# Mutating a nanobody against an ester cyclase

The target is an ester cyclase from Chloroflexota.

Target sequence: MSEENKALFRRFIDDIMKNKKIDVIDELMDANFIEHNPIQGVPPGIAGMKDLMGMFFAAFPDLDSTIDLLVAEGDLVAGRMTTTGTHTGDFMGIPATGKRVNFTETHIVRIANGKAVEHWGNQDDMAMMQQLGVIPEG

Starting nanobody, numbered sequentially along the chain: EVQLVESGGGVVQPGRSLRLSCAASGFKLYMYFPHWVRQAPGKGLEWIGNIIVFNYKEYNPSLKSLVTISRDDSTNTLYLQMNSLRAEDTAIYYCARLNRGTFEYAYWGKGTLVTVSS

A model of the two together, with the target as the first chain:
């Protein structure tokens, strides 16, 4: 169970984040999954997640994410990742800057019946925006 | 079809506040972040601000203390709150999908006129 749940988390990183296979989301996430840390305006569920992933991959075609720490207990898996990329495409109306990003993320998922059914997530979006030069440091 | 429709303009007295609306259709605000821009009579375009990814807000530094931008994603509507209005704030106010600072690659509304007059 814990190793199977960790494998699901690793597959999300490998297939979707690294290899940009967005449609794999349909296999890994429950259609009715609950998002506890929504990004404002993004609809809940798979459609919103695909929109977000598409926007990031368009802006950072070389986006890469490395799992730094992965733990599991019961039906929960928690991962800490370091995500990097080069801003070479449009990022939600921010024209390509050519700058690199390097920021951390922490994600917790509940898994039931081989699918993610709940998600808690935080990312260092301030670091990302500062690295892109969109907001001032500090 | 992408459309942006501004409303809420009119005649207001100096020192008063006004809230403008921009109803967007054909796209979602969380995917494309329209800007507020204004044009005073006989002047060029002046950028006011926008909301960007992760709900960060950017404002023209000269206007930052006078304006607040917000959005309602359930109605797909962008708002501009203007406070302590001055005669020089008289302008046509536009909501537009554009790159910041360039005014290119744009879908524009027809604008809403704000006149600050006693």
């Amino acid at each position: 169970m814990s190793e199977e749940n960790k494998a699901l988390f690793r597959r999300f990183i490998d297939d979707i984040m690294k290899n940009k296979k967005i449609d794999v989301i349909d296999e890994l996430m429950d259609a009715n999954f609950i998002e506890h840390n929504p990004i404002q305006g993004v609809p809940p569920g798979i459609a919103g997640m695909k929109d977000l992933m598409g926007m990031f991959f368009a802006a950072f075609p070389d986006l890469d994410s490395t799992i730094d720490l992965l733990v599991a207990e019961g039906d929960l898996v928690a991962g800490r990742m370091t995500t990097t990329g080069t801003h070479t495409g449009d990022f939600m109306g921010i024209p390509a800057t050519g700058k690199r990003v390097n920021f951390t993320e922490t994600h917790i998922v509940r898994i039931a019946n081989g699918k993610a059914v709940e998600h808690w997530g935080n990312q260092d979006d301030m670091a990302m925006m500062q690295q892109l030069g969109v907001i001032p440091e500090g | 079809e992408v459309q942006l429709v501004e409303s809420g303009g009119g005649v207001v007295q100096p020192g008063r506040s006004l809230r403008l609306s921009c109803a967007a259709s054909g796209f979602k605000l969380y995917m494309y972040f329209p800007h507020w821009v204004r044009q005073a009579p006989g002047k060029g375009l002046e950028w006011i601000g926008n909301i960007i990814v992760f709900n960060y807000k950017e404002y023209n530094p000269s206007l930052k203390s006078l304006v607040t931008i917000s959005r309602d994603d359930s109605t797909n509507t962008l708002y501009l709150q203007m406070n302590s209005l001055r005669a020089e704030d008289t302008a046509i106010y536009y909501c537009a999908r554009l790159n910041r600072g360039t005014f290119e690659y744009a879908y524009w509304g027809k604008g809403t006129l704000v006149t600050v007059s006693s």

Every structure and binding effect described here is computed, not measured.

## 1. F54R and N55G

For F54R with N55G, the model expects binding to fall. In the starting nanobody's CDR2 loop, F54 rests against the target's I39, Q123, D125, M128 and M129, while its neighbor N55 hydrogen-bonds to target Q40.

The mutant cannot be placed reliably on the target. A charge among those methionines could be costly, as could glycine's flexibility and missing side chain, but this candidate cannot separate the two. The starting design stays.

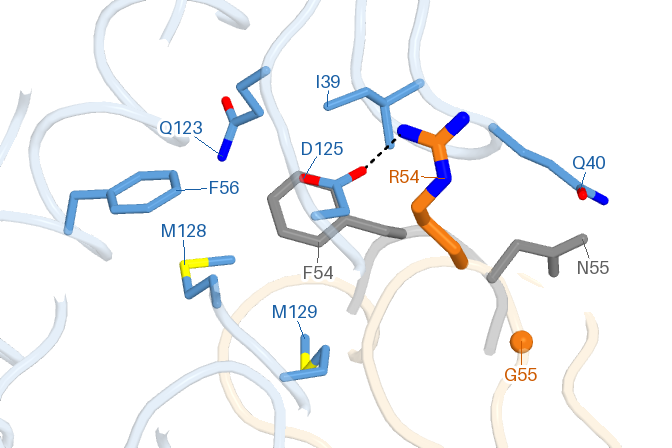
F54R and N55G, with old side chains in gray, new in orange, and target residues including I39, Q40, M128 and M129 in blue. In every panel, a dashed line is a polar contact in that particular model; the text goes by what most predictions agree on, which may be fewer bonds.

## 2. Y56T

With Y56T, predicted binding heads downward. This CDR2 tyrosine hydrogen-bonds to the target's D125 and lies against that residue, M129 and I135. Threonine keeps a hydroxyl but is probably too short to cover the same surface. No convincing binding arrangement emerges, and the tyrosine is retained.

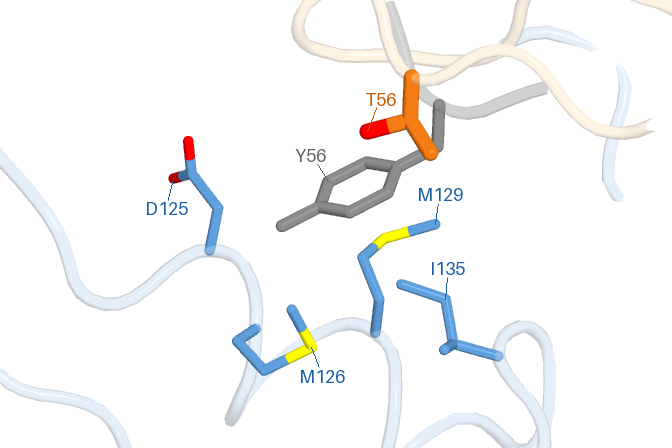
Y56T beside target D125, M126, M129 and I135.

## 3. M31R and I52L

In the prediction, M31R with I52L appears to boost binding. In CDR1, M31 touches the target's D51 and M55. Arginine keeps the methionine contact and forms a salt bridge with the aspartate. In CDR2, leucine at 52 preserves isoleucine's contacts with target I94 and V134 and also reaches M129. Elsewhere, binder Y30 picks up target M55, and binder Y56 picks up target M126.

Charge pairing and a better hydrophobic fit are both plausible contributors, though neither is tested alone. This becomes the best design so far.

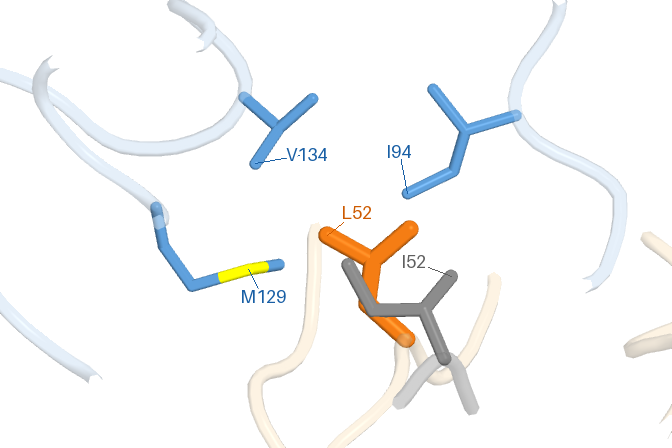
I52L with target I94, M129 and V134.

## 4. F103V

Introducing F103V is predicted to leave binding about the same. The CDR3 phenylalanine touches target P95, whereas the smaller valine finds no consistent partner. That contact seems to contribute little, and the mutation is not carried forward.

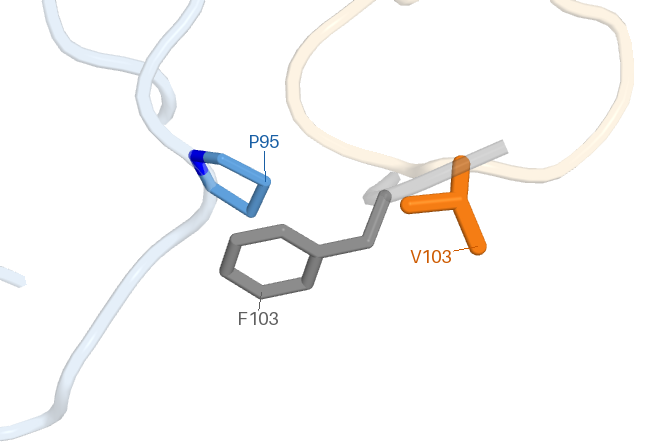
F103V and target P95.

## 5. Y56F

For Y56F, the model expects binding to hold. Removing the hydroxyl costs the hydrogen bonds to target D125 and the backbone of M126, but the ring still sits against D125, M126, M129 and I135. This suggests that ring packing matters more here than hydrogen bonding. Without a clear gain, the binder keeps Y56.

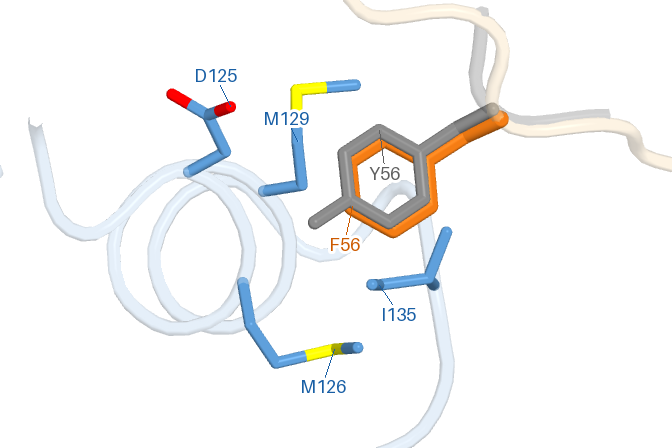
Y56F among target D125, M126, M129 and I135.

## 6. Y56N

Y56N sends predicted binding sharply downward. Asparagine can make hydrogen bonds, but it lacks the broad ring that tyrosine lays against target M126, M129 and I135, and the model finds no dependable fit. Set beside the tolerated phenylalanine, this points again to the ring. The candidate is dropped.

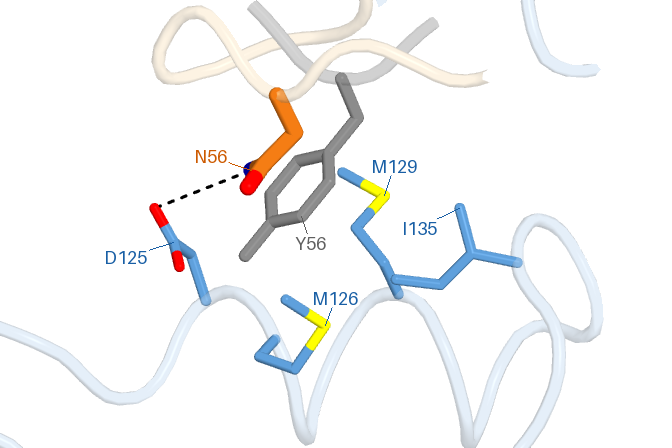
Y56N with target D125, M126, M129 and I135.

## 7. L52M and F54Q

As modelled, L52M with F54Q appears to compromise binding severely. Binder L52 normally meets target I94, M129 and V134, and binder F54 meets target I39, D125, M128 and M129. With both changed, the nanobody's placement becomes uncertain.

Methionine remains hydrophobic, so trading an aromatic ring for polar glutamine is the likelier culprit, although the pair cannot establish that. Neither is kept.

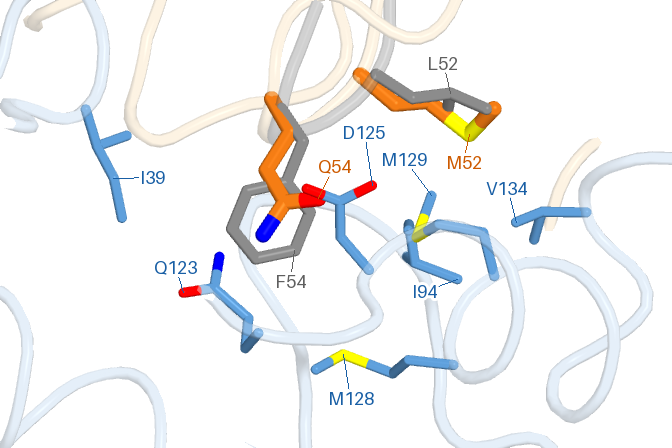
F54Q and L52M laid onto the earlier design's pose, with target residues including I39, I94, M128, M129 and V134.

## 8. F54A and Y56W

Introducing F54A and Y56W is expected to lower binding greatly. Alanine removes the ring that meets target I39, M128 and M129, while tryptophan puts a larger one where tyrosine fits against target M126 and I135. No reliable complex results. An empty space, crowding or both could be responsible, and the original aromatics stay.

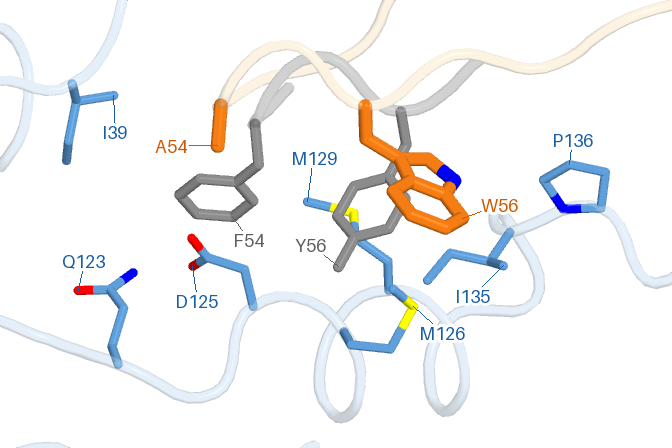
Y56W and F54A near target residues including I39, D125, M126, M129 and I135.

## 9. Y30L and R100Y

For Y30L with R100Y, the model expects binding to fall steeply. In CDR1, Y30 lies along the target's G41, V42, P43 and M55 and hydrogen-bonds to its D51. In CDR3, R100 touches target D90.

Leucine gives up both ring and hydroxyl, while tyrosine at 100 removes a positive charge beside an acidic residue. Either could explain why the model cannot settle on a placement. Both are discarded.

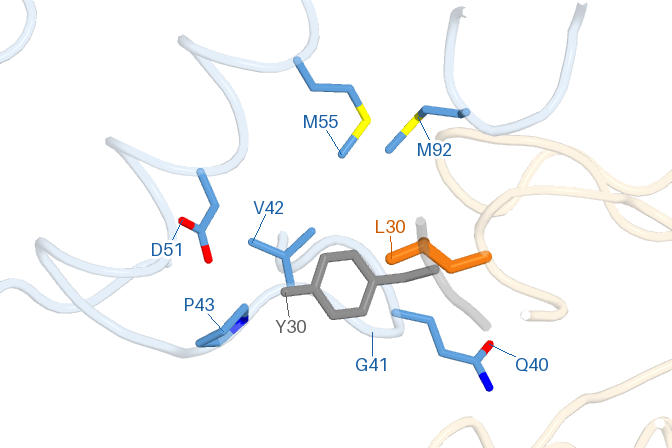
Y30L with target residues including G41, V42, P43, D51 and M55.

## 10. F33I

With F33I, the predicted direction of binding is upward. This CDR1 position shifts from touching target M92 to touching G93 and I94, further along the same loop. Binder F54 also gains target F91. In exchange, binder L52 loses target I94, and framework R71 loses its packing and hydrogen bond with target Q40.

A compact, branched side chain may let the hydrophobic surfaces settle together more comfortably. F33I joins M31R and I52L in the best design so far.

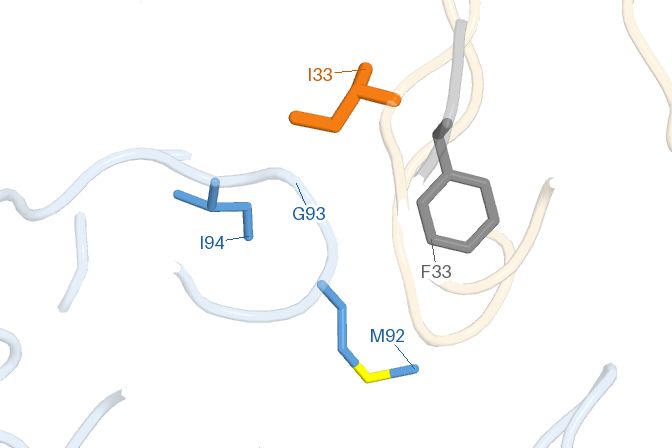
F33I beside target M92, G93 and I94.

## 11. Y56F with I33 in place

In this new background, Y56F appears neutral for predicted binding. The hydrogen bonds to target D125 and the M126 backbone disappear, while phenylalanine contacts D125, M126, M129 and I135. Once again the ring seems sufficient, and the design keeps its tyrosine.

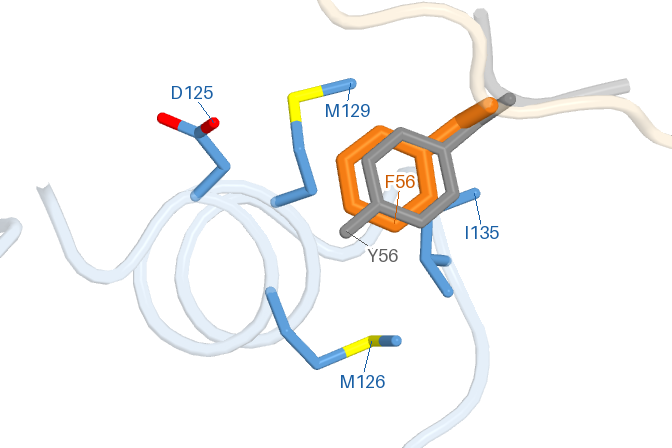
Y56F alongside target D125, M126, M129 and I135.

## 12. V53N and E58T

Introducing V53N and E58T is predicted to weaken binding substantially. In CDR2, V53 sits against target M92 and M129, whereas E58 only grazes target V134. The mutant has no trustworthy docked position. A polar amide between methionines is the more obvious mismatch, but an effect from losing the glutamate cannot be excluded. Neither mutation survives.

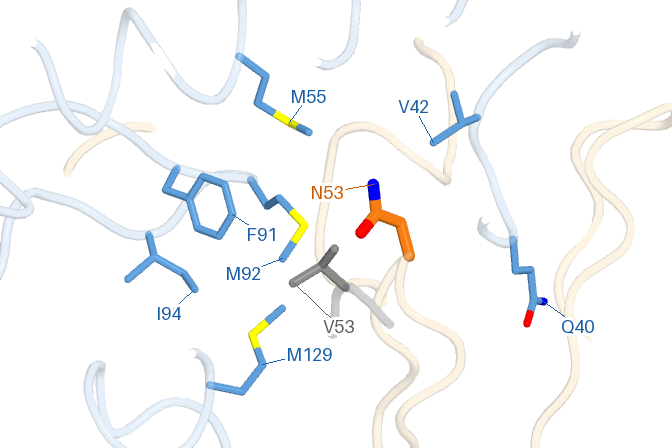
V53N amid target residues including F91, M92, I94 and M129.

## 13. V53P

For V53P, the model expects binding to rise. Proline retains valine's contacts with target M92 and M129 and adds I94. The gain comes even though binder L52 loses target M129 and framework D73 loses a hydrogen bond to target Q40.

Proline's small nonpolar ring suits these neighbors, and its restricted backbone may help hold CDR2 in a useful shape. V53P enters the best design so far.

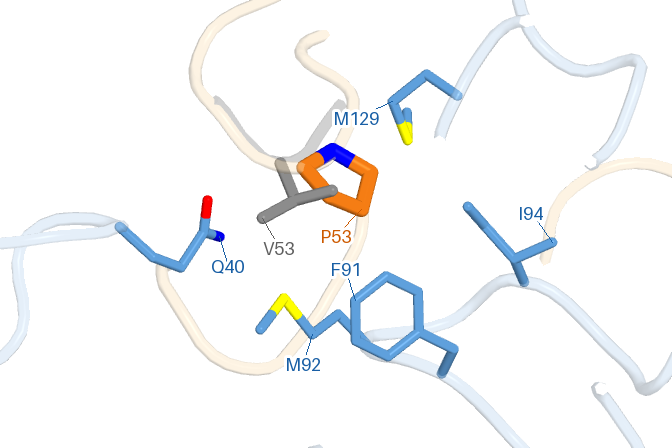
V53P with target Q40, F91, M92, I94 and M129.

## 14. E58R and N99T

E58R with N99T moves predicted binding in no clear direction. Binder position 58 just brushes target V134 with either charge, and position 99 in CDR3 has no lasting contact before or after. Binder L52 gains target I135, while binder F54 loses target F56. Both mutated positions look peripheral, and the changes are left behind.

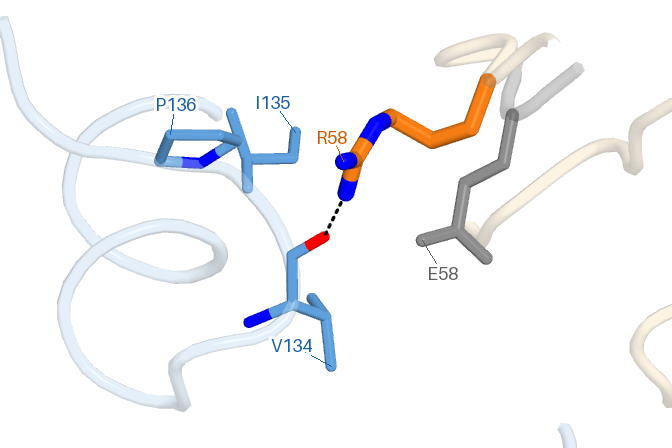
E58R near target V134, I135 and P136.

## 15. Y30N

According to the calculation, Y30N appears to compromise binding badly. The binder's tyrosine spreads across target Q40, G41, V42, P43 and M55, hydrogen-bonds to D51, and uses its own backbone to bond with Q40. Asparagine reaches only target G41, touching it and hydrogen-bonding to its backbone. That new bond apparently cannot replace so much surface, so Y30 stays.

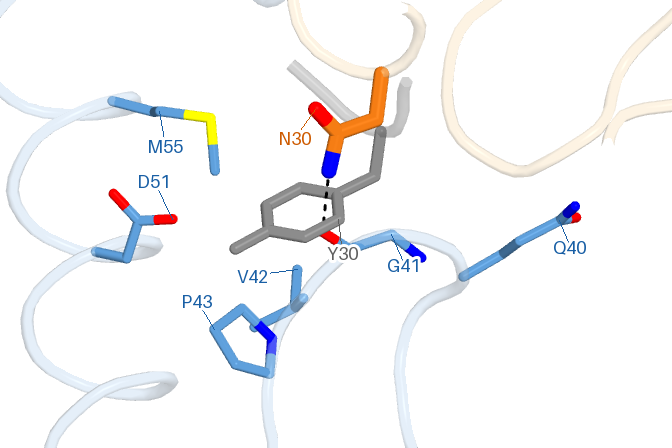
Y30N with target Q40 through P43, D51 and M55.

## 16. P53T

Introducing P53T is expected to cut binding sharply. Proline nestles against target M92, I94 and M129, but with threonine the model finds no credible arrangement. Lost rigidity may contribute. However, similarly sized valine supported binding in earlier models, which suggests that threonine's hydroxyl is also unwelcome in this oily patch. Proline remains.

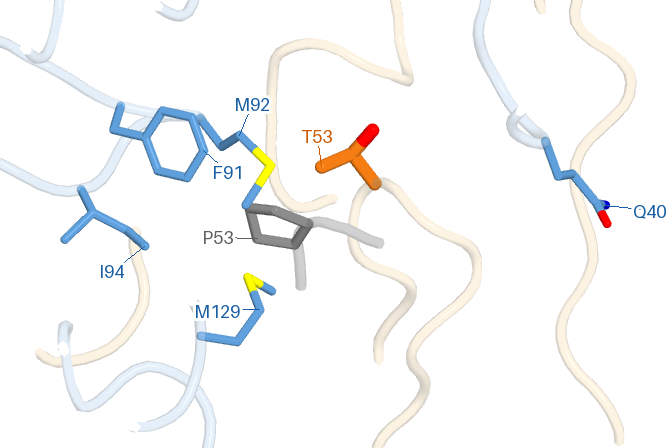
P53T beside target Q40, F91, M92, I94 and M129.

## 17. Y30S

For Y30S, the model expects a large fall in binding. Serine touches only target G41, giving up tyrosine's wider packing and its hydrogen bonds to Q40 and D51. Further away, binder L52 loses target V134 and binder F54 loses target F56. As with asparagine, a short polar side chain seems unable to span this site, and the candidate is set aside.

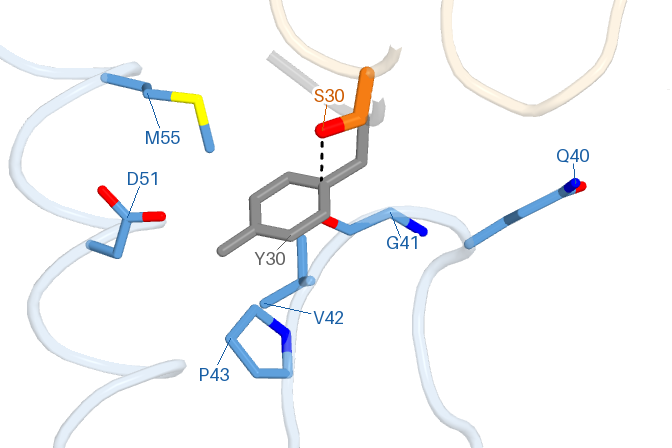
Y30S near target Q40 through P43, D51 and M55.

## 18. F54R

F54R alone takes predicted binding steeply downward. The binder's phenylalanine contacts target I39, F56, F91, D125, M128 and M129, and its backbone hydrogen-bonds to Q40. With arginine, the complex is no longer well defined.

Despite the nearby aspartate, this mostly hydrophobic pocket seems poorly suited to a charge. The substitution is damaging here without N55G, and it is rejected.

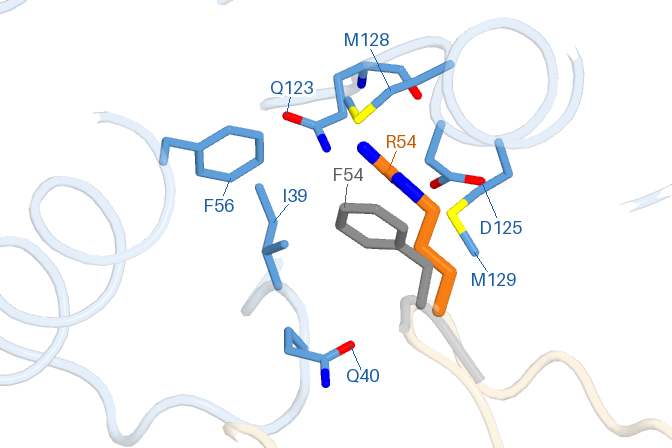
F54R laid onto the earlier design's pose, with target residues including I39, F56, D125, M128 and M129.

## The final design

The best design overall is candidate 13, carrying M31R, F33I, I52L and V53P. It is predicted to bind far better than the starting nanobody, with moderate confidence in the modelled interface.

Final sequence: EVQLVESGGGVVQPGRSLRLSCAASGFKLYRYIPHWVRQAPGKGLEWIGNILPFNYKEYNPSLKSLVTISRDDSTNTLYLQMNSLRAEDTAIYYCARLNRGTFEYAYWGKGTLVTVSS

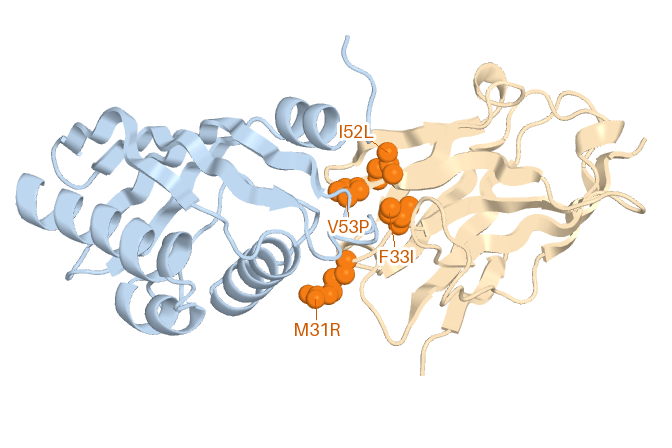
The final complex, with the target in pale blue, the binder in pale orange and side chains that differ from the start as orange spheres.

## What this target wants

The predictions favor a hydrophobic CDR2 against the target's methionine-rich surface. Binder position 54 does best with phenylalanine beside target M128 and M129. Position 56 accepts tyrosine or phenylalanine, and position 53 prefers a compact nonpolar residue, with proline ahead of valine.

In CDR1, they favor tyrosine at 30, reaching from the target's Q40–P43 loop to its D51, and isoleucine at 33 against target G93 and I94. Arginine at 31, paired with target D51, and leucine at 52 are favored as a combination. The changes tried at binder positions 99 and 103, and the charge reversal at 58, make little predicted difference.

The changes to avoid are shrinking the binder's aromatics at 30, 54 and 56, and putting polar or charged side chains at 53 or 54. Across these predictions, well-fitted nonpolar surface seems to matter more than preserving every hydrogen bond.